A surface that mixes exposed hydrocarbon with charged side chains poses a chemical problem: a binder has to cover the greasy parts without stripping water from charges that it leaves unpaired. The target here, a putative Se/S carrier protein-like domain-containing protein from Oscillospiraceae, offered such a surface to an antibody Fv. All binding outcomes were computed from predicted structures, and nothing was measured.

Target sequence: MMYYLLSFSSTHDGIATKMHLRNKFDFTILPTPREIHASCGISIRIHGEDIDSIIALLASLKLNSDRVQIYRIITENEKNVYEPIQKAPT

Starting antibody: VH: EVHLVESGGGLVQPGRSLRLSCAASGFTVSSYWMHWVRQAPGKGLEWVSDIKAGSGDTGYADSVKGRFTVSRDNAKNSLYLQMNSLRGEDTAIYYCAKDQDPRRRESYPPADVWGQGTTVTVSS VL: DIQMTQSPILLSASVGDRVTITCRASQSIAIFLNWYQQRTNGSPRLLIYASDDLESGVPSRFSGSGSGTDFTLTINSLQPDDEADYYCQQAQEEHSRTFGAGTRLEIK

This is the structural model for those sequences.
Amino acid sequence: MMYYLLSFSSTHDGIATKMHLRNKFDFTILPTPREIHASCGISIRIHGEDIDSIIALLASLKLNSDRVQIYRIITENEKNVYEPIQKAPT
Amino acid sequence: EVHLVESGGGLVQPGRSLRLSCAASGFTVSSYWMHWVRQAPGKGLEWVSDIKAGSGDTGYADSVKGRFTVSRDNAKNSLYLQMNSLRGEDTAIYYCAKDQDPRRRESYPPADVWGQGTTVTVSS
Amino acid sequence: DIQMTQSPILLSASVGDRVTITCRASQSIAIFLNWYQQRTNGSPRLLIYASDDLESGVPSRFSGSGSGTDFTLTINSLQPDDEADYYCQQAQEEHSRTFGAGTRLEIK
Repeated sequence: MMYYLLSFSSTHDGIATKMHLRNKFDFTILPTPREIHASCGISIRIHGEDIDSIIALLASLKLNSDRVQIYRIITENEKNVYEPIQKAPT
Repeated sequence: EVHLVESGGGLVQPGRSLRLSCAASGFTVSSYWMHWVRQAPGKGLEWVSDIKAGSGDTGYADSVKGRFTVSRDNAKNSLYLQMNSLRGEDTAIYYCAKDQDPRRRESYPPADVWGQGTTVTVSS
Repeated sequence: DIQMTQSPILLSASVGDRVTITCRASQSIAIFLNWYQQRTNGSPRLLIYASDDLESGVPSRFSGSGSGTDFTLTINSLQPDDEADYYCQQAQEEHSRTFGAGTRLEIK
């Protein structure tokens, strides 16, 4: 099962997003993993099948890349690696 | 049914060692964060140690660091706490606890299942 | 380690009352605060996680609130079976799950 992580720099934005996800999507709220940066802030793990819907939700909340970062979760040897979702310049 | 049973408590003299066991049933112990939490007589809960789902990375409270070692045996589906150099302040009921969410590795879900505890008394 | 300061230490109330227990963290723990109940001779029981999320099977008269450093557990319409010790616990820090010292709730 593929998962994504939403990482928030603001508790306010994390809580607001949690409220909009509640009763609409399955998700897990957690402290931002140490692998990403220091343990400040809120993160939300979501199912990969919901990624497009949740990206649209974030856009509707005006949450740009400065306020929320999205990572693909890759599990190797029972350890998580967080790969940023990014647009490559073309 | 998810169930945890602690054992191995008893009366020991200061400076001696004791090994606690926690037998798990209804779930795979390596798939969840597992904790040891203790409670001295008439006192509150004190987190002691944990072991991370999957990787098995461990953590310890400062009060036990260097003296206690948490481990698991996946074949026996069991968690252990090796307690060395025991002191009077280690006297407590020791609980084993399982975190809630198996979508693990990157999360710190709350402990939702607790054992009944096993009592350790450190006294001359 | 993050320190958790819980108040009051002792609370006495009557059936039907609304009671409030507070918990303060020494630094921000965002919303990663759990509440546990422990009845006499019992094991801890999870009530609330992530500040305000009610655990399955816990009556809705229990509620939580707060973020950052200040958190509150509220019990509405107090029942006799609510006589217990209550503990907050921070779960923000990896490999550290610090508890508050506890609040004893006595029913008159």

Numbering is sequential along each chain, and antibody residues are marked heavy or light. Initially, light Ala30, Ile31 and Phe32 in CDR-L1 covered target Ile15, Ile29, Leu30, Pro31 and Ile42. Light-chain carboxylates paired with target Lys18, Arg22 and Arg34, while CDR-H3 lay near target Arg45. Each trial modified the best design so far, called the reference, and was judged against it.

The first trial made heavy Pro102Glu + heavy Pro110Tyr + light Ala30Tyr. Neither proline had a consistent partner, while the alanine touched target Ile42. The variant's predicted affinity came out ahead, and it became the reference. Light Tyr30 reached target Cys40 and Gly41 as well as Ile42, and heavy Arg103 left target Arg45 and paired with Glu78. Wider coverage and less repulsion may both have helped, and the new heavy residues, though without steady contacts, may have reshaped their loop.

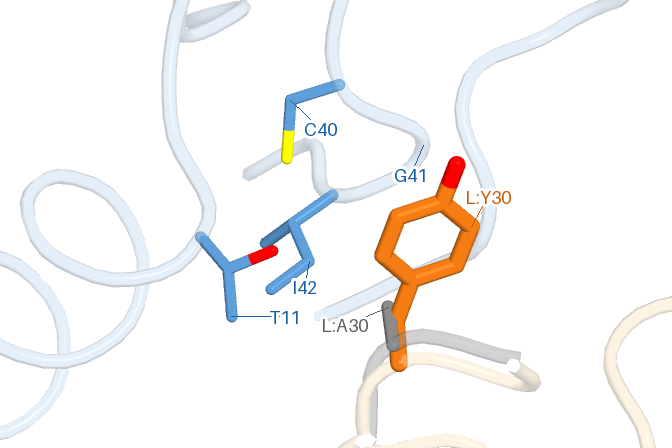
Light Ala30Tyr is shown with the old side chain gray, the new one orange, and target Thr11, Cys40, Gly41 and Ile42 blue. Each close-up shows one of several predicted models, with close polar atoms joined by dashes; the text counts only contacts that most of the models share.

In heavy Tyr108Ser + light Asp52Asn, the tyrosine had rested on target Pro31 and the aspartate had formed salt bridges with target Lys18 and Arg22. The modelled strength of binding persisted at about the same level, and the reference was kept. The serine made no steady contact, but the asparagine hydrogen-bonded to Lys18. Light Asp53, which paired with the same two charges, probably cushioned the change.

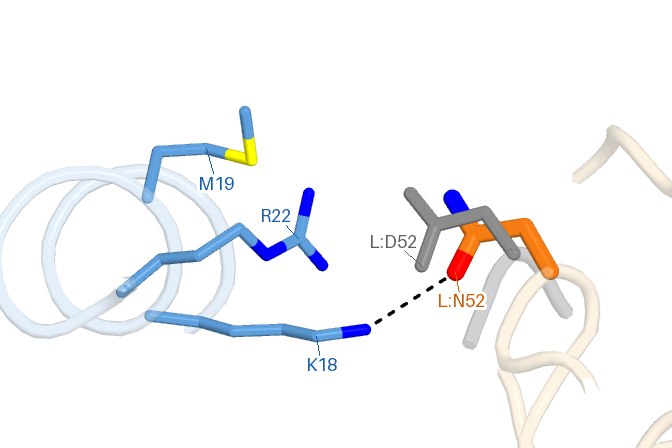
Light Asp52Asn is shown beside target Lys18, Met19 and Arg22.

Consider light Ile31Phe + light Asp52Arg, which replaced an isoleucine lying against target Ile15, Ile29 and Ile42, along with that same aspartate. This pair tended to worsen predicted binding greatly, and no reliable pose emerged. Arginine would plausibly repel target Lys18 and Arg22, and the rigid ring may have fitted poorly among the isoleucines.

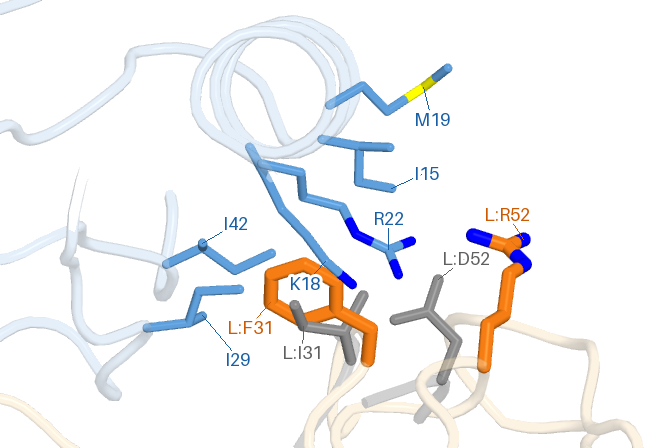
Light Ile31Phe + light Asp52Arg is shown with target Ile15, Lys18, Arg22, Ile29 and Ile42.

Next came heavy Ser107Glu + light Phe32Leu. The serine had only grazed target Thr28, Leu30 and Arg45, whereas the phenylalanine had covered target Ile29, Leu30, Pro31 and Ile42. The computed effect on binding was a large improvement, and both replacements entered the reference. Heavy Glu107 formed a salt bridge with Arg45, against which heavy Arg105 now also lay. Light Leu32 kept Pro31 and Ile42, while light Ala50 reached Ile29. Charge pairing and a closer fit around the smaller side chain were both plausible causes.

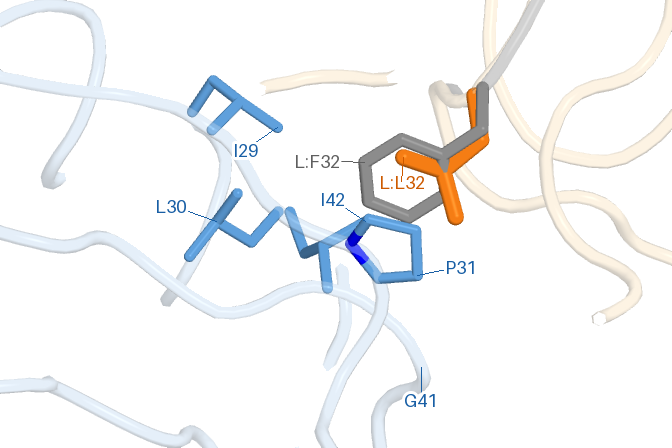
Light Phe32Leu is shown among target Ile29, Leu30, Pro31 and Ile42.

Heavy Arg105Asn + heavy Tyr108Ser + light Glu94Asp altered an arginine touching target Tyr3 and Arg45, a tyrosine now on target Ile29, and a glutamate paired with target Arg34. Per the model, this probably impaired recognition severely. The antibody shifted, with the asparagine hydrogen-bonding to target Thr28, the serine skimming Leu30 and the shorter acid finding no partner. Heavy Arg103 also lost target Glu78. Since Tyr108Ser had been tolerated earlier, its companions or the combination seemed likelier causes.

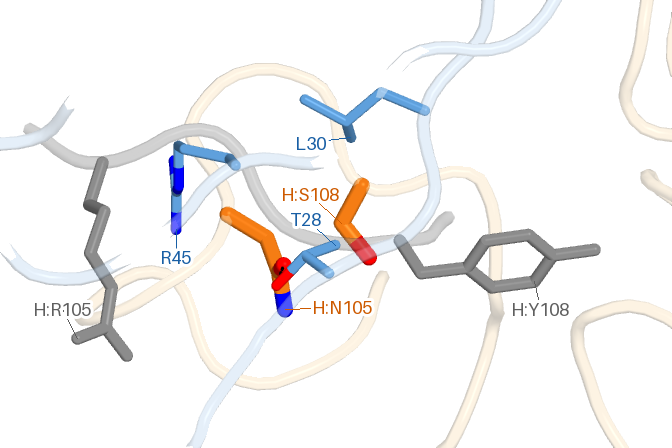
Heavy Arg105Asn + heavy Tyr108Ser is shown near target Thr28, Leu30 and Arg45, with the old binder laid onto the new pose.

Before light Tyr30Gly + light Leu32Thr, the tyrosine had spanned target Thr11, Cys40, Gly41 and Ile42, and the leucine had met Pro31 and Ile42. Set against the reference, the variant's predicted affinity came out behind. Glycine merely brushed Thr11 and threonine kept only Pro31, so uncovering the hydrophobic Ile42 was a likely cost.

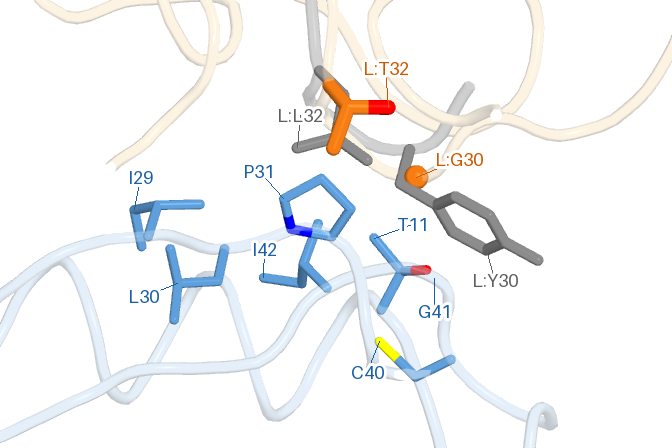
Light Tyr30Gly + light Leu32Thr is shown with target Thr11, Pro31, Cys40, Gly41 and Ile42.

Heavy Glu106Ser + light Tyr30Arg + light Leu32Thr changed the same two light residues, plus a glutamate that lay on target Leu30 and made a backbone hydrogen bond with Arg45 and another hydrogen bond with Tyr82. The expected strength of binding shrank sharply, and the antibody could not be placed with confidence. Removing an acid and adding a base may have suited this largely basic site poorly.

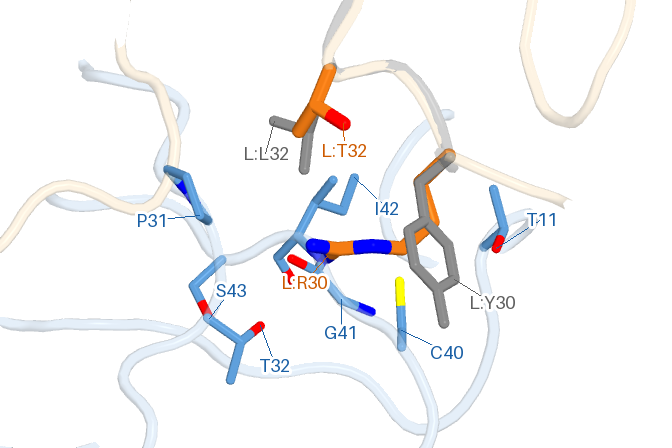
Light Tyr30Arg + light Leu32Thr is shown near target Thr11, Pro31, Cys40 and Ile42, with the variant laid onto the earlier pose.

Take heavy Glu107Ser + light Tyr30Ala, which returned the partner of target Arg45 and the ring over target Cys40 and Gly41 to their starting identities. It tended to worsen modelled binding greatly. The serine only grazed target Leu30, and the alanine Thr11 and Ile42. Apparently these short side chains could supply neither the salt bridge nor the coverage.

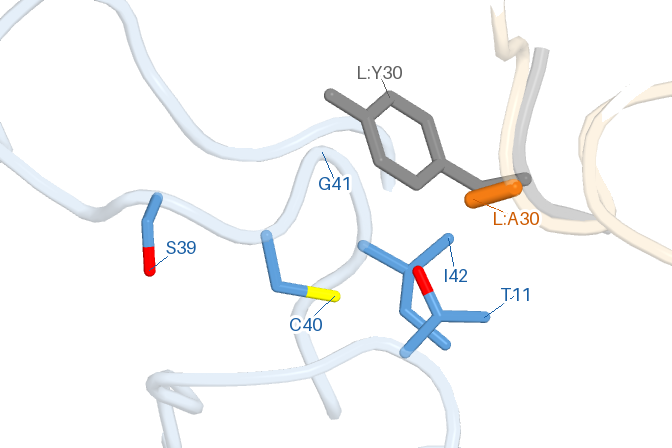
Light Tyr30Ala is shown beside target Thr11, Ser39, Cys40, Gly41 and Ile42.

Heavy Arg105Gly + heavy Tyr108Arg exchanged the arginine hydrogen-bonded to target Tyr3 and the ring on target Ile29. The effect on predicted binding was a large reduction. In a shifted pose, glycine scarcely reached Tyr3, and the new arginine met target Thr28 and the backbone of Phe27. Neighbouring contacts with target Glu78 and Leu30 disappeared, suggesting a rearranged loop, perhaps helped by glycine's flexibility.

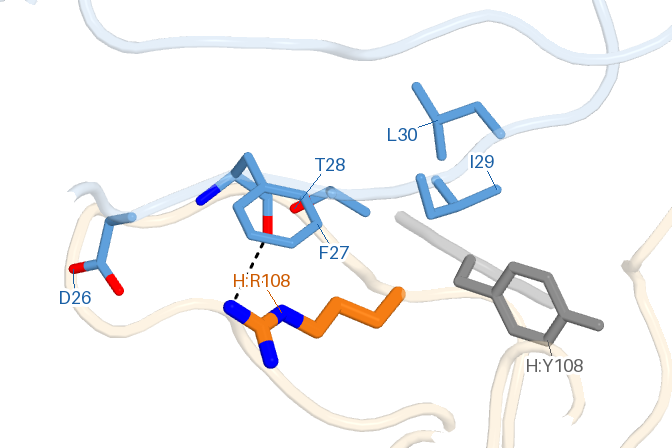
Heavy Tyr108Arg is shown along target Phe27, Thr28, Ile29 and Leu30.

Light Tyr30Ala + light Leu32Phe restored the original CDR-L1 in place of side chains covering target Thr11, Pro31 and Cys40 through Ile42. According to the model, it probably impaired recognition a great deal. Alanine touched only Ile42. Phenylalanine regained target Ile29 and Leu30, but light Ala50 lost Ile29, so the larger ring may have made its contacts at a neighbour's expense.

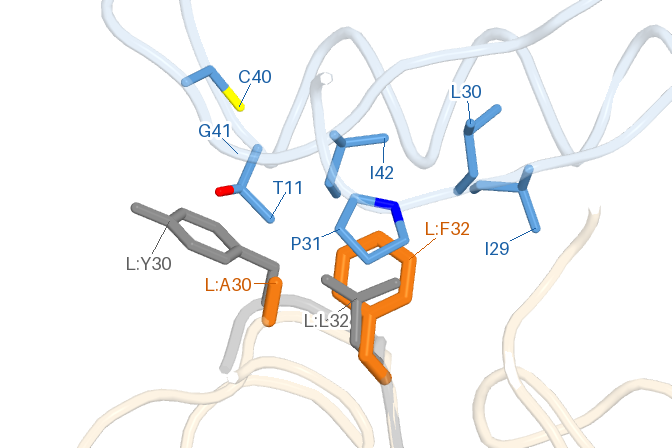
Light Tyr30Ala + light Leu32Phe is shown with target Thr11, Ile29, Leu30, Pro31 and Ile42.

Heavy Tyr108Arg + light Leu32Ala involved the residues lying on target Ile29 and on Pro31 and Ile42, respectively. The variant's computed affinity came out far behind the reference. There was no dependable pose to inspect, but a charge and a methyl group would probably cover this hydrophobic patch poorly.

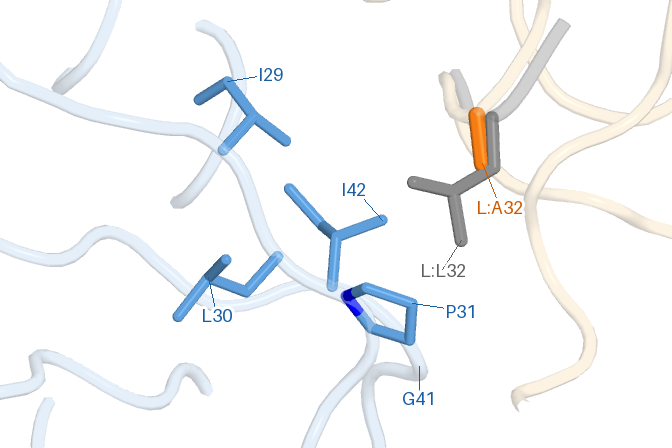
Light Leu32Ala is shown among target Ile29, Leu30, Pro31 and Ile42.

In heavy Glu106Asn + heavy Tyr108Thr, the glutamate had engaged target Leu30, Arg45 and Tyr82, and the tyrosine Ile29. Predicted binding strength shrank steeply. Asparagine hydrogen-bonded to target Asn80 and threonine to the Ile29 backbone, while heavy Arg105 lost its bond to target Tyr3. The new hydrogen bonds apparently did not repay the lost packing and negative charge.

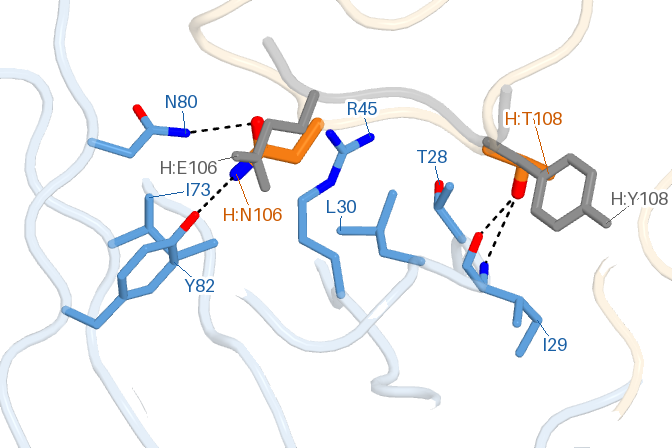
Heavy Glu106Asn + heavy Tyr108Thr is shown with target Ile29, Leu30, Arg45, Asn80 and Tyr82.

Consider light Leu32Phe + light Ala91Thr, where the leucine had sat on target Pro31 and Ile42 and the alanine had just reached Pro31. This tended to worsen computed binding greatly. Threonine remained marginal and phenylalanine spread more widely, yet heavy Pro109 lost Pro31 and light Ala50 again lost target Ile29. That recurrence suggested crowding by the ring, although it was never tested alone.

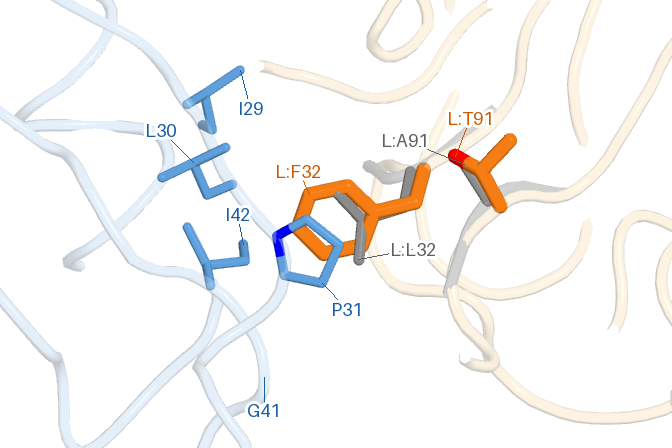
Light Leu32Phe + light Ala91Thr is shown near target Ile29, Leu30, Pro31, Gly41 and Ile42.

Heavy Trp33Asn + heavy Arg103Glu replaced a CDR-H1 tryptophan with no steady contact and the arginine paired with target Glu78. The modelled effect on binding was an improvement, and the variant became the reference. The asparagine found no partner, and heavy Glu103 sat near the like charge of Glu78. The contacts did not explain this gain.

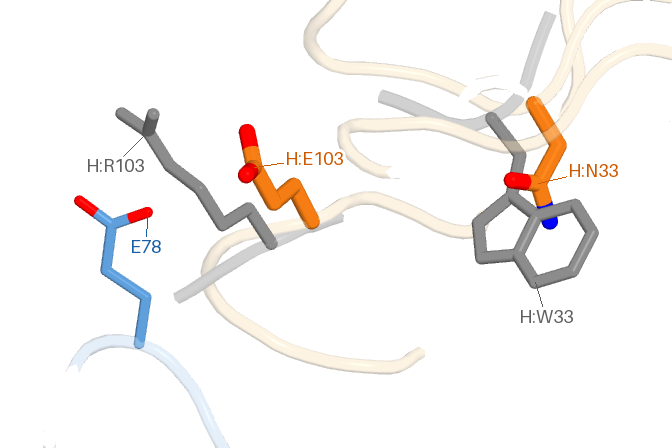
Heavy Trp33Asn + heavy Arg103Glu is shown with target Glu78.

Heavy Glu103Asp + light Ile31Lys changed that acid near target Glu78 and an isoleucine then lying against target Ile15, Lys18 and Ile42. Per the model, recognition was probably much impaired, and no trustworthy pose was found. A lysine among hydrocarbon and beside another lysine seemed the likelier problem, though the shorter acid could have contributed.

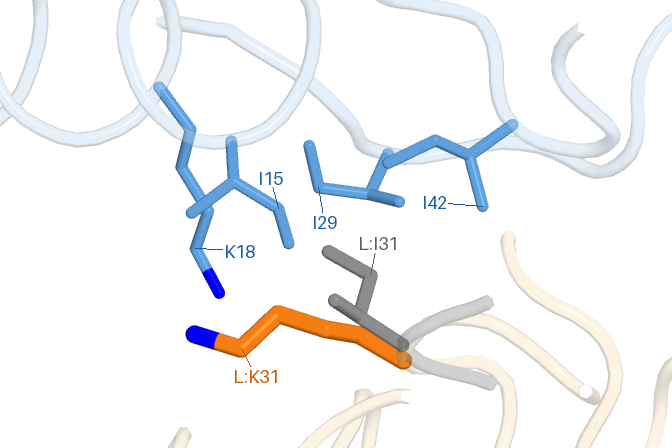
Light Ile31Lys is shown among target Ile15, Lys18, Ile29 and Ile42.

Heavy Glu107Ser + light Tyr30Ala was then tried on the updated reference, where the glutamate paired with target Arg45 and the tyrosine covered Cys40 and Gly41. Its predicted affinity came out behind, though less drastically than before. Both small residues made only glancing contacts, again pointing to the lost salt bridge and ring.

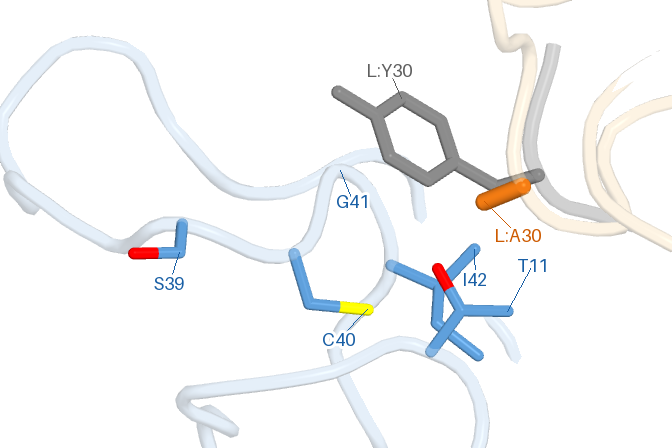
Light Tyr30Ala is shown against target Thr11, Cys40, Gly41 and Ile42.

The best design carried heavy Trp33Asn + Pro102Glu + Arg103Glu + Ser107Glu + Pro110Tyr and light Ala30Tyr + Phe32Leu. It was predicted to bind far better than the start, with a confidently modelled interface.

Final antibody: VH: EVHLVESGGGLVQPGRSLRLSCAASGFTVSSYNMHWVRQAPGKGLEWVSDIKAGSGDTGYADSVKGRFTVSRDNAKNSLYLQMNSLRGEDTAIYYCAKDQDEERREEYPYADVWGQGTTVTVSS VL: DIQMTQSPILLSASVGDRVTITCRASQSIYILLNWYQQRTNGSPRLLIYASDDLESGVPSRFSGSGSGTDFTLTINSLQPDDEADYYCQQAQEEHSRTFGAGTRLEIK

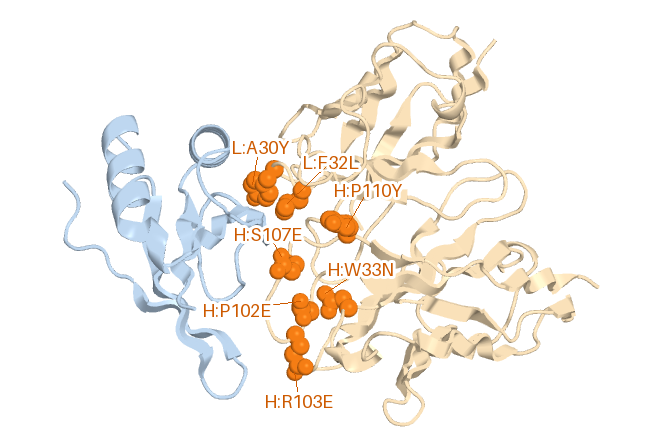
The whole final complex is shown with the target pale blue, the binder pale orange and the side chains that differ from the start as orange spheres.

The predictions favored a hydrophobic centre bordered by acids. In the light chain, that meant tyrosine at 30 over target Cys40 and Gly41, isoleucine at 31 against Ile15 and Ile42, and leucine at 32 on Pro31 and Ile42. In the heavy chain, they favored Arg105 on target Tyr3, Glu106 on Leu30, Glu107 paired with Arg45, and Tyr108 on Ile29, although serine at 108 was once tolerated. Light Asp52, Asp53 and Glu94 met target Lys18, Arg22 and Arg34.

They disfavored variants with positive charge at light 30, 31 or 52 or heavy 108, small residues at light 30 or 32, phenylalanine at light 31 or 32, or shortened side chains at heavy 105 through 107. Because replacements always came in groups, each of these single-position preferences remained an inference.